The target was a transcription factor zinc-finger domain-containing protein from Gammaproteobacteria.

Target sequence: MKCPKCKSPDLHPTKMDQGLSAMGCNECEGVFVSLLYYRDWAERFGIAAGTENMPAEEVQVEAAENTHAAMGCPKCSRIMTKYRISSGHDNRLDLCTNCDEAWLDKGEWSLLKSLNLGSKMPAVFTEQWQRQVRKQVTEETRRQRFVDVLGEETVKEADSIRQWLSDSPQRIQILQYLNYE

Starting binder sequence: DRDREFRRQLAEIVTGENARRIGALVADYERTLREHAGYPPEERREIRRDAQEFVIERARAIARAASQ

Computed backbone of the complex, before any changes:
């Protein structure tokens, strides 16, 4: 199997946290992980780890790489599908939907752990997760447009006013008063 | 515009000898676009651009191998 990013180097057997088997590239430090092996690994640690209790305290996300180029699956050569990890980061995992194996760029495993997704990586590949990420990105983009026009401080003040109004049982009457003239 | 150039480049690469392999590659490209159909328009454009570049690169490699 060849590295899908570097093209020429062979992938080599490696171990991720707590013995999760993967295939790694020594040149770019990306990893190719079977979701079957991932599920088996997660099951062995399910009771002990609680899956949500993976520590994020030492996670450093300083060097997570983000590959935009399309990549072919190391096993079957088909174009892999990109799945965005979160709304706060532009990083995407690559999944071969034919082989059910994922490619993670250098640092993306650490990014998953910092987002408490180390025990939930397959959730990233669900339609539900992707809809939620897209909704959050859209909302942040809209907010940023107002920040660009009004400035961050003004938008923060408006957000606080919106929250205050949403908590008021007289919200409609207050809005009518504010809109008067 | 970009799609027209993509089709033009493929037409220059395709021969009777490699048509089957490049056809499979194009089918894979079309599947990729369908899998991202639910994405926002800007992201779909980027994904299409990147996939087209991948396809052209792979198609040229197929053509070179056939000529050897």
């Amino acid at each position: 199997m060849k590295c899908p990013k570097c093209k020429s180097p062979d992938l080599h057997p490696t171990k991720m946290d707590q013995g999760l088997s993967a295939m790694g590239c020594n040149e770019c430090e990306g990893v190719f992980v079977s979701l079957l092996y991932y599920r088996d690994w997660a099951e062995r640690f399910g009771i002990a780890a609680g899956t949500e209790n993976m520590p994020a305290e030492e996670v450093q996300v300083e060097a997570a790489e983000n590959t935009h180029a399309a990549m072919g699956c190391p096993k079957c050569s088909r174009i892999m599908t990109k799945y965005r990890i979160s709304s706060g980061h532009d990083n995407r995992l690559d999944l071969c939907t034919n082989c059910d194996e994922a490619w993670l760029d250098k640092g993306e495993w650490s990014l998953l752990k910092s987002l408490n997704l180390g025990s939930k990586m397959p959730a990233v590949f669900t339609e539900q997760w992707q809809r939620q990420v897209r909704k959050q990105v859209t909302e942040e983009t809209r907010r940023q447009r107002f920040v660009d026009v009004l400035g961050e401080e003004t938008v923060k003040e408006a957000d606080s006013i919106r929250q205050w109004l949403s908590d008021s049982p007289q919200r409609i009457q207050i809005l009518q008063y504010l809109n008067y003239e | 515009d970009r799609d027209r150039e993509f089709r033009r480049q493929l037409a220059e690469i395709v021969t009777g000898e490699n048509a089957r392999r490049i056809g499979a590659l194009v089918a894979d490209y079309e599947r990729t676009l369908r899998e991202h159909a639910g994405y926002p328009p800007e992201e779909r454009r980027e994904i299409r651009r990147d996939a087209q570049e991948f396809v052209i690169e792979r198609a040229r490699a197929i053509a070179r191998a056939a000529s050897q």

All structures and binding outcomes described here were predicted by computation, and none was measured experimentally.

## Round 1: I47Y

The replacement I47Y, in the binder's third helix, was predicted to be harmless but no improvement. Ile47 had only grazed the target's Arg92, whereas the larger tyrosine rested against target Lys82. Elsewhere, binder Tyr39 and Arg58 gained hydrogen bonds to target Gln130 and the backbone of target Ser77, respectively, while binder Glu35 lost its bond to target Thr97. These changes may have offset one another, and the starting design remained the incumbent.

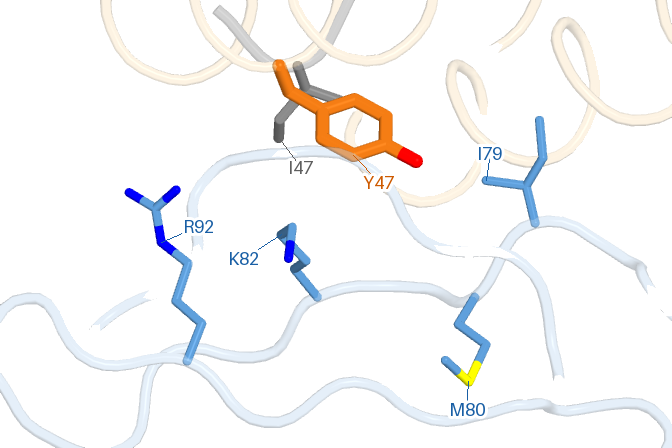
I47Y near Ile79, Met80, Lys82 and Arg92, with the old side chain in gray, the new one in orange and target residues in blue. The close-ups each come from a single predicted structure, whose polar contacts are dashed; the text counts only contacts that most of the models share.

## Round 2: D28S, E35Q and E57Y

Together, D28S, E35Q and E57Y were predicted to be very harmful and were discarded. In the binder's second helix, Asp28 had formed a salt bridge with target Arg78 and a hydrogen bond to the backbone of target Ile79, while Glu35 had bonded to target Thr81 and Thr97. In the third helix, Glu57 had paired with target Lys7. The variant could not be placed reliably on the target. Removing so much negative charge from a basic surface was a plausible cause, although no single replacement could be blamed.

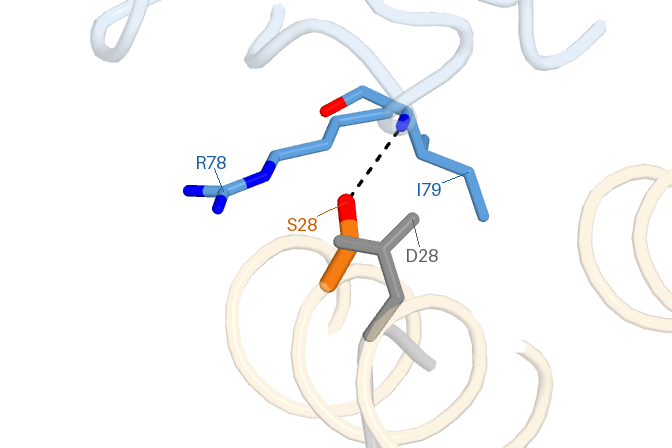
D28S beside target Arg78 and Ile79.

## Round 3: D28I, Y29L and G38A

A design carrying D28I, Y29L and G38A was expected to be a far weaker binder, and the incumbent stood. Isoleucine could not reproduce the polar contacts of binder Asp28 with target Arg78 and Ile79. The binder's Tyr29 had only brushed target Ile79, and its loop residue Gly38 had only brushed target Arg134, but either might have supported the binder's shape. No dependable binding arrangement emerged, and the individual effects remained unresolved.

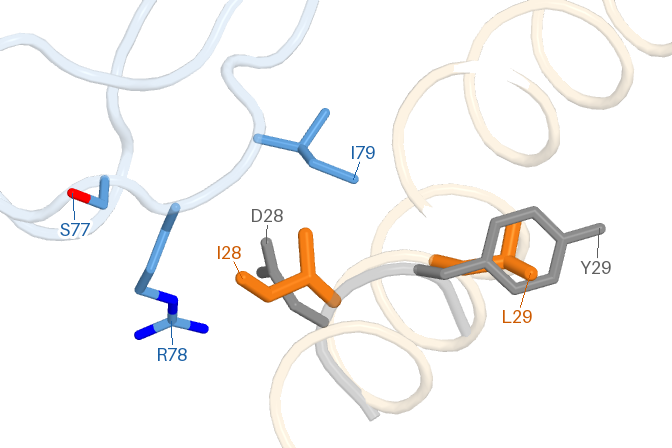
D28I and Y29L, laid onto the earlier design's pose, near target Ser77, Arg78 and Ile79.

## Round 4: H36Q

H36Q, in the second helix, was predicted to be harmless, though it did not displace the incumbent. Glutamine preserved the histidine's packing against target Thr81 but lost its hydrogen bond to the backbone of target Lys82. The bonds that binder Tyr39 and Arg58 had gained in round 1 reappeared, while binder Glu43 came near the similarly charged target Asp90. The histidine's bond therefore seemed dispensable in this setting.

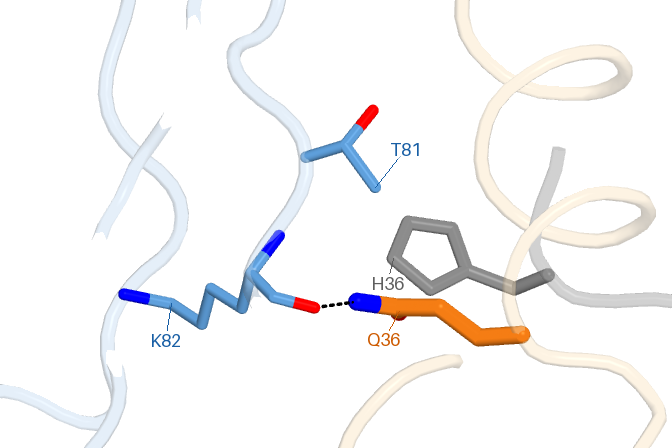
H36Q beside target Thr81 and Lys82.

## Round 5: R31Q, E57V and R58K

The combination of R31Q, E57V and R58K was predicted to be severely harmful and was dropped. Binder Arg31, in the second helix, had packed against target Arg78 despite their like charges and had bonded to the backbone of target Ile79. Binder Glu57 had paired with target Lys7, and binder Arg58 had lightly touched target Ser77. The variant had no credible placement, so any relief from charge repulsion was apparently outweighed by losses that could not be separated.

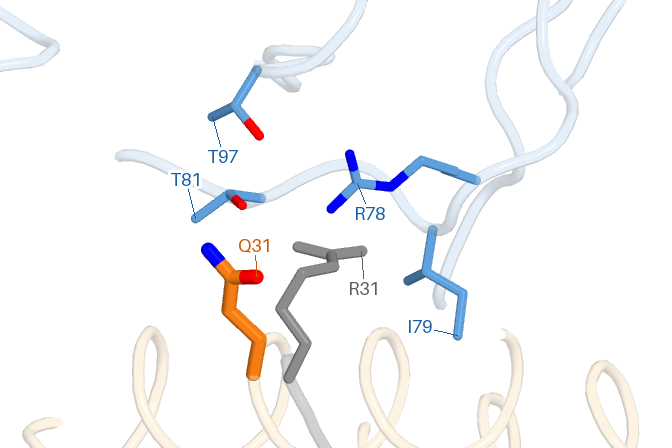
R31Q near target Arg78, Ile79, Thr81 and Thr97.

## Round 6: T32A

With T32A, the design was expected to be a stronger binder, and it became the incumbent. Both residues packed against target Ile79 from the second helix. Alanine, being small, nonpolar and favorable to helices, may have suited this hydrophobic neighbor better. Binder Arg58 gained its bond to the backbone of target Ser77, but that bond had also appeared in rounds without improvement. The salt bridge from binder Glu57 to target Lys7 was lost.

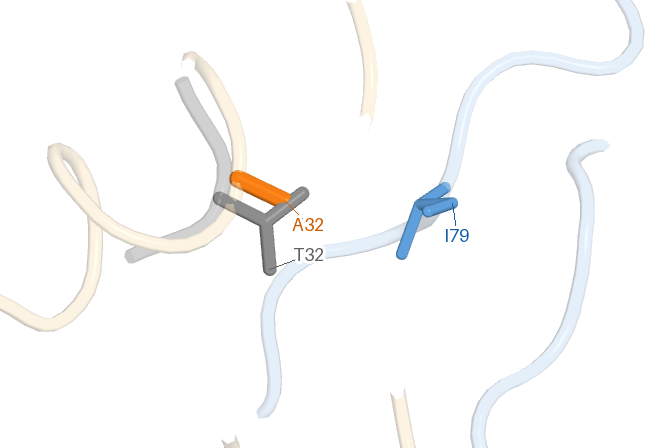
T32A beside target Ile79.

## Round 7: P40D

P40D, in the loop between the second and third helices, was predicted to be helpful and was carried forward. Proline had rested against target Arg134, which aspartate scarcely reached. Binder Glu57 recovered its salt bridge with target Lys7, while binder Asp28 lost its own with target Arg78. The contacts did not explain the gain, although negative charge near an arginine or a more flexible loop might have contributed.

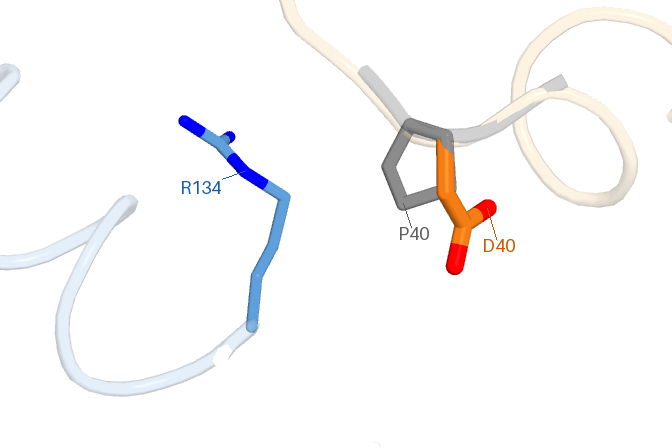
P40D near target Arg134.

## Round 8: E43N

The E43N variant was expected to be a weaker binder and was set aside. Glu43, in the third helix, had formed a salt bridge with target Arg92, whereas the shorter, neutral asparagine made only marginal contact. Binder Tyr39 gained packing against target Tyr83 and a backbone hydrogen bond to target Arg134, apparently without compensating for the lost charge pair.

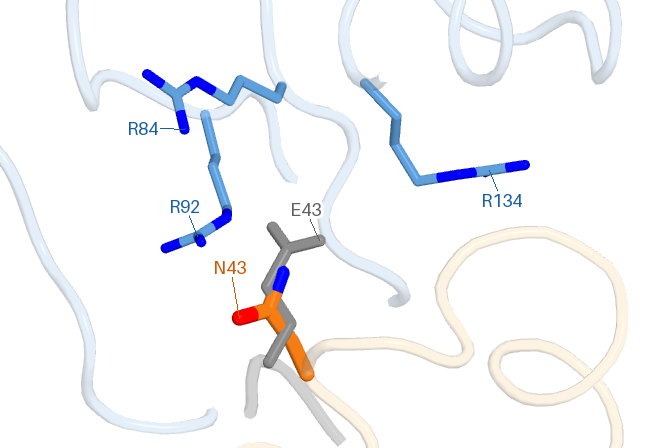
E43N near target Arg84, Arg92 and Arg134.

## Round 9: G23A, A51L and A66L

Introduced together, G23A, A51L and A66L were predicted to be helpful, and all entered the incumbent. In the third helix, Ala51 had hardly reached target Ala70, whereas leucine packed against target Ile79. Binder Asp28, His36 and Tyr39 also gained packing against target Ile79, Lys82 and Arg92, respectively. Binder positions 23 and 66 made no lasting target contact before or after. Fuller hydrophobic burial of target Ile79 was a reasonable explanation, but the distant replacements could have stabilized the helices, and none was tested alone.

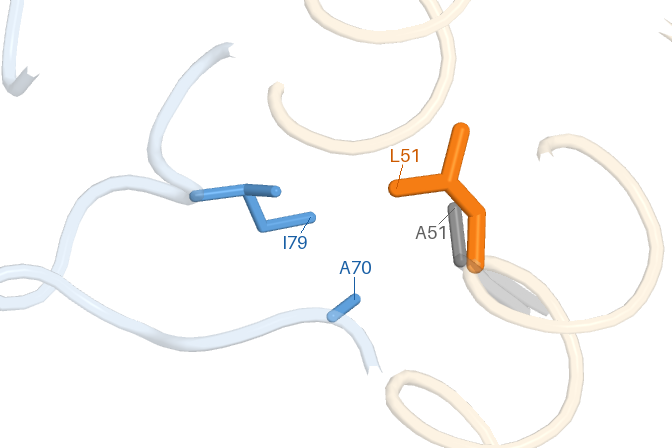
A51L near target Ala70 and Ile79.

## Round 10: E35R

E35R was predicted to be highly harmful and was rejected. Binder Glu35 had hydrogen bonded to target Thr81 and Thr97; arginine packed against both but bonded only to Thr97. Binder Arg31 lost its bond to the backbone of target Ile79, and binder His36 and Tyr39 lost their packing against target Lys82 and Arg92. A long, positive side chain on this basic surface probably unsettled the surrounding interface.

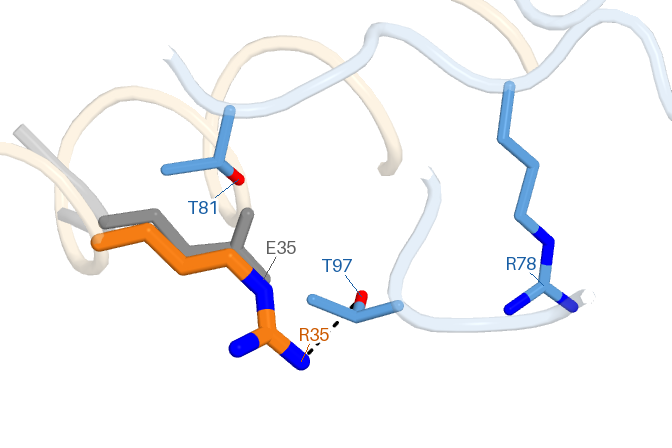
E35R near target Arg78, Thr81 and Thr97.

## Round 11: R58I

R58I, in the third helix, gave a design expected to be a weaker binder, and it was not retained. Arginine had bonded to the backbone of target Ser77, while isoleucine made no persistent target contact. Binder Phe54, one helical turn away, also lost its packing against target Gly72, suggesting that the effect extended beyond the replaced side chain.

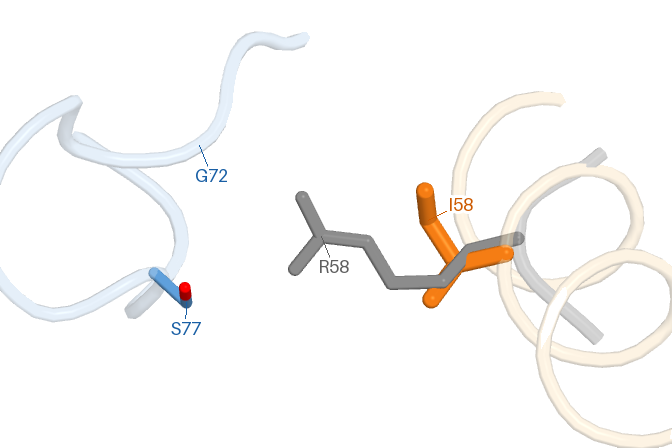
R58I near target Gly72 and Ser77.

## Round 12: E46D

E46D was predicted to be harmless, leaving the incumbent in place. Glu46, in the third helix, had lain at the edge of contact with target Arg92, and the shorter aspartate fell out of reach. With the charge preserved, the loss of so faint a contact seemed to matter little.

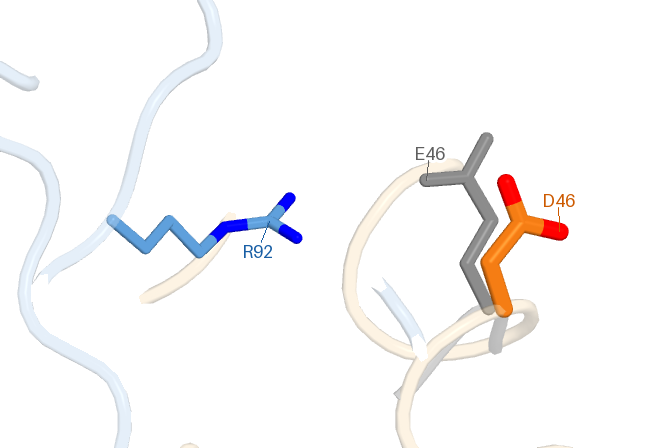
E46D near target Arg92.

## Round 13: R58T

The R58T variant was expected to be about as strong a binder as the incumbent, which was kept. Like isoleucine, threonine gave up the bond to target Ser77 and made no sustained target contact, yet binder Phe54 stayed against target Gly72. The missing bond alone was thus unlikely to explain round 11, where the bulkier, hydrophobic isoleucine may have disturbed the phenylalanine.

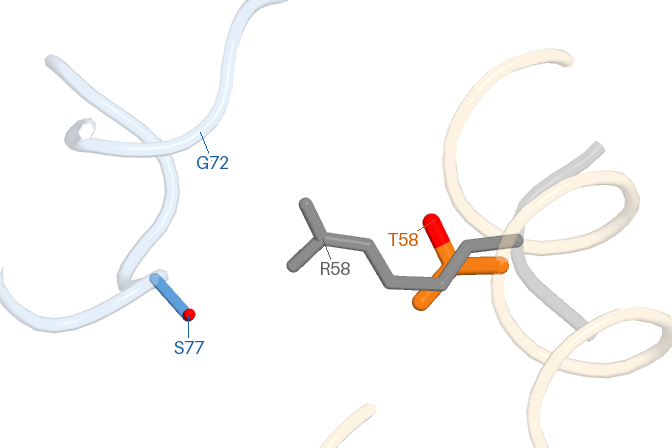
R58T near target Gly72 and Ser77.

## Round 14: Y29V

For Y29V, in the second helix, the prediction was a much weaker binder, and the replacement was discarded. Valine packed against target Ile79, which tyrosine had only skimmed, but binder His36 lost its packing against target Lys82 and binder Arg58 its bond to target Ser77. These changes hardly accounted for so large a decline. The aromatic ring may have supported the binder's own fold, an inference compatible with round 3, which included Y29L.

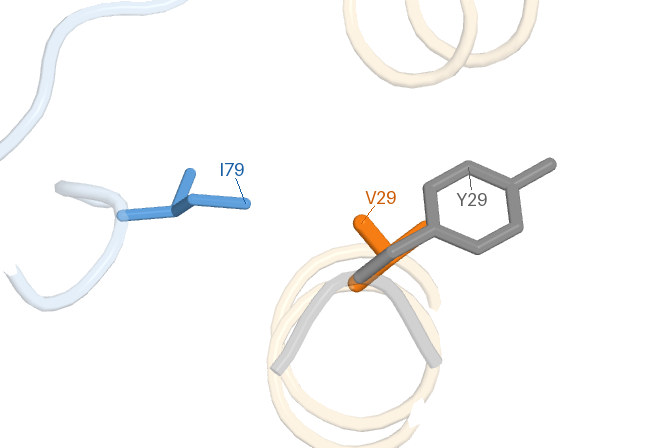
Y29V beside target Ile79.

## Round 15: D50Y

D50Y, in the third helix, was predicted to be harmless but brought no advantage and was not adopted. Aspartate had made glancing contact with the target loop at His68, Ala69 and Ala70, whereas tyrosine lay against His68 and Ala69. Added packing at this margin apparently contributed little.

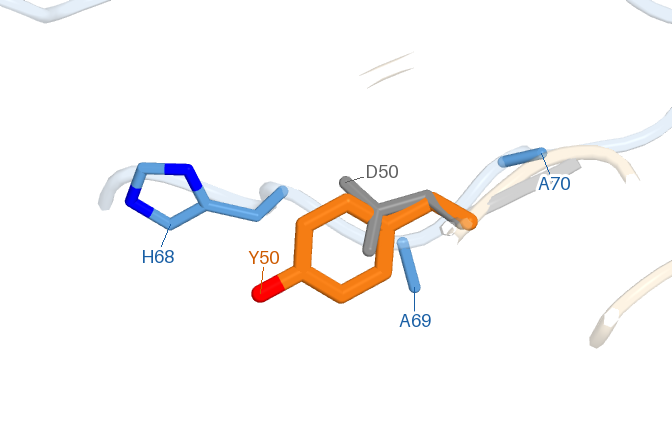
D50Y near target His68, Ala69 and Ala70.

## The resulting design and the target's preferences

The best design was the incumbent from round 9, carrying G23A, T32A, P40D, A51L and A66L. It had a confidently modelled interface and was expected to be a far stronger binder than the starting design.

Final binder sequence: DRDREFRRQLAEIVTGENARRIAALVADYERALREHAGYDPEERREIRRDLQEFVIERARAIARALSQ

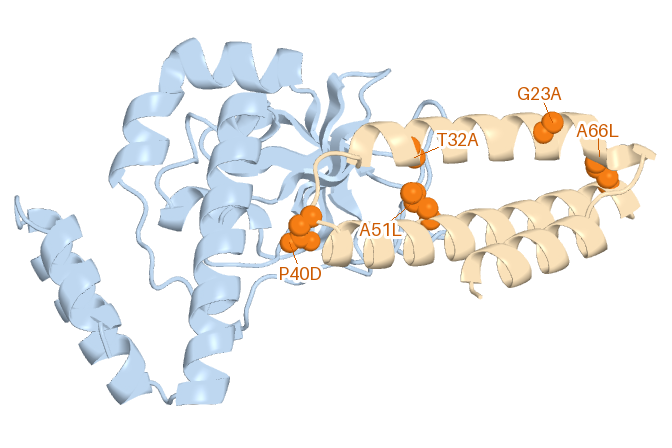
The whole final complex, with the target in pale blue, the binder in pale orange and side chains differing from the start as orange spheres.

The predictions favored nonpolar packing around target Ile79, supplied by a small residue at binder position 32 together with Leu51 and Phe54, the latter also covering target Ala70, Met71 and Gly72. Around this patch, binder Asp28 and Arg31 bonded to the backbone of target Ile79, and binder His36 and Tyr39 to that of target Lys82, although glutamine was tolerated at position 36. Acidic side chains were favored at binder position 35, facing target Thr81 and Thr97, at position 43, facing target Arg84 and Arg92, and, for less clear reasons, at position 40.

The predictions argued against a positive charge at binder position 35, a short neutral residue at 43, isoleucine at 58, and exchanging Tyr29 for a small aliphatic residue. Changes to binder Asp28, Arg31 and Glu57 were unfavorable only in combinations, so their individual importance remained uncertain. Tyrosine at binder position 47 or 50 added contact without predicted benefit, suggesting that preserving the central packing and its polar surroundings mattered more than enlarging the interface.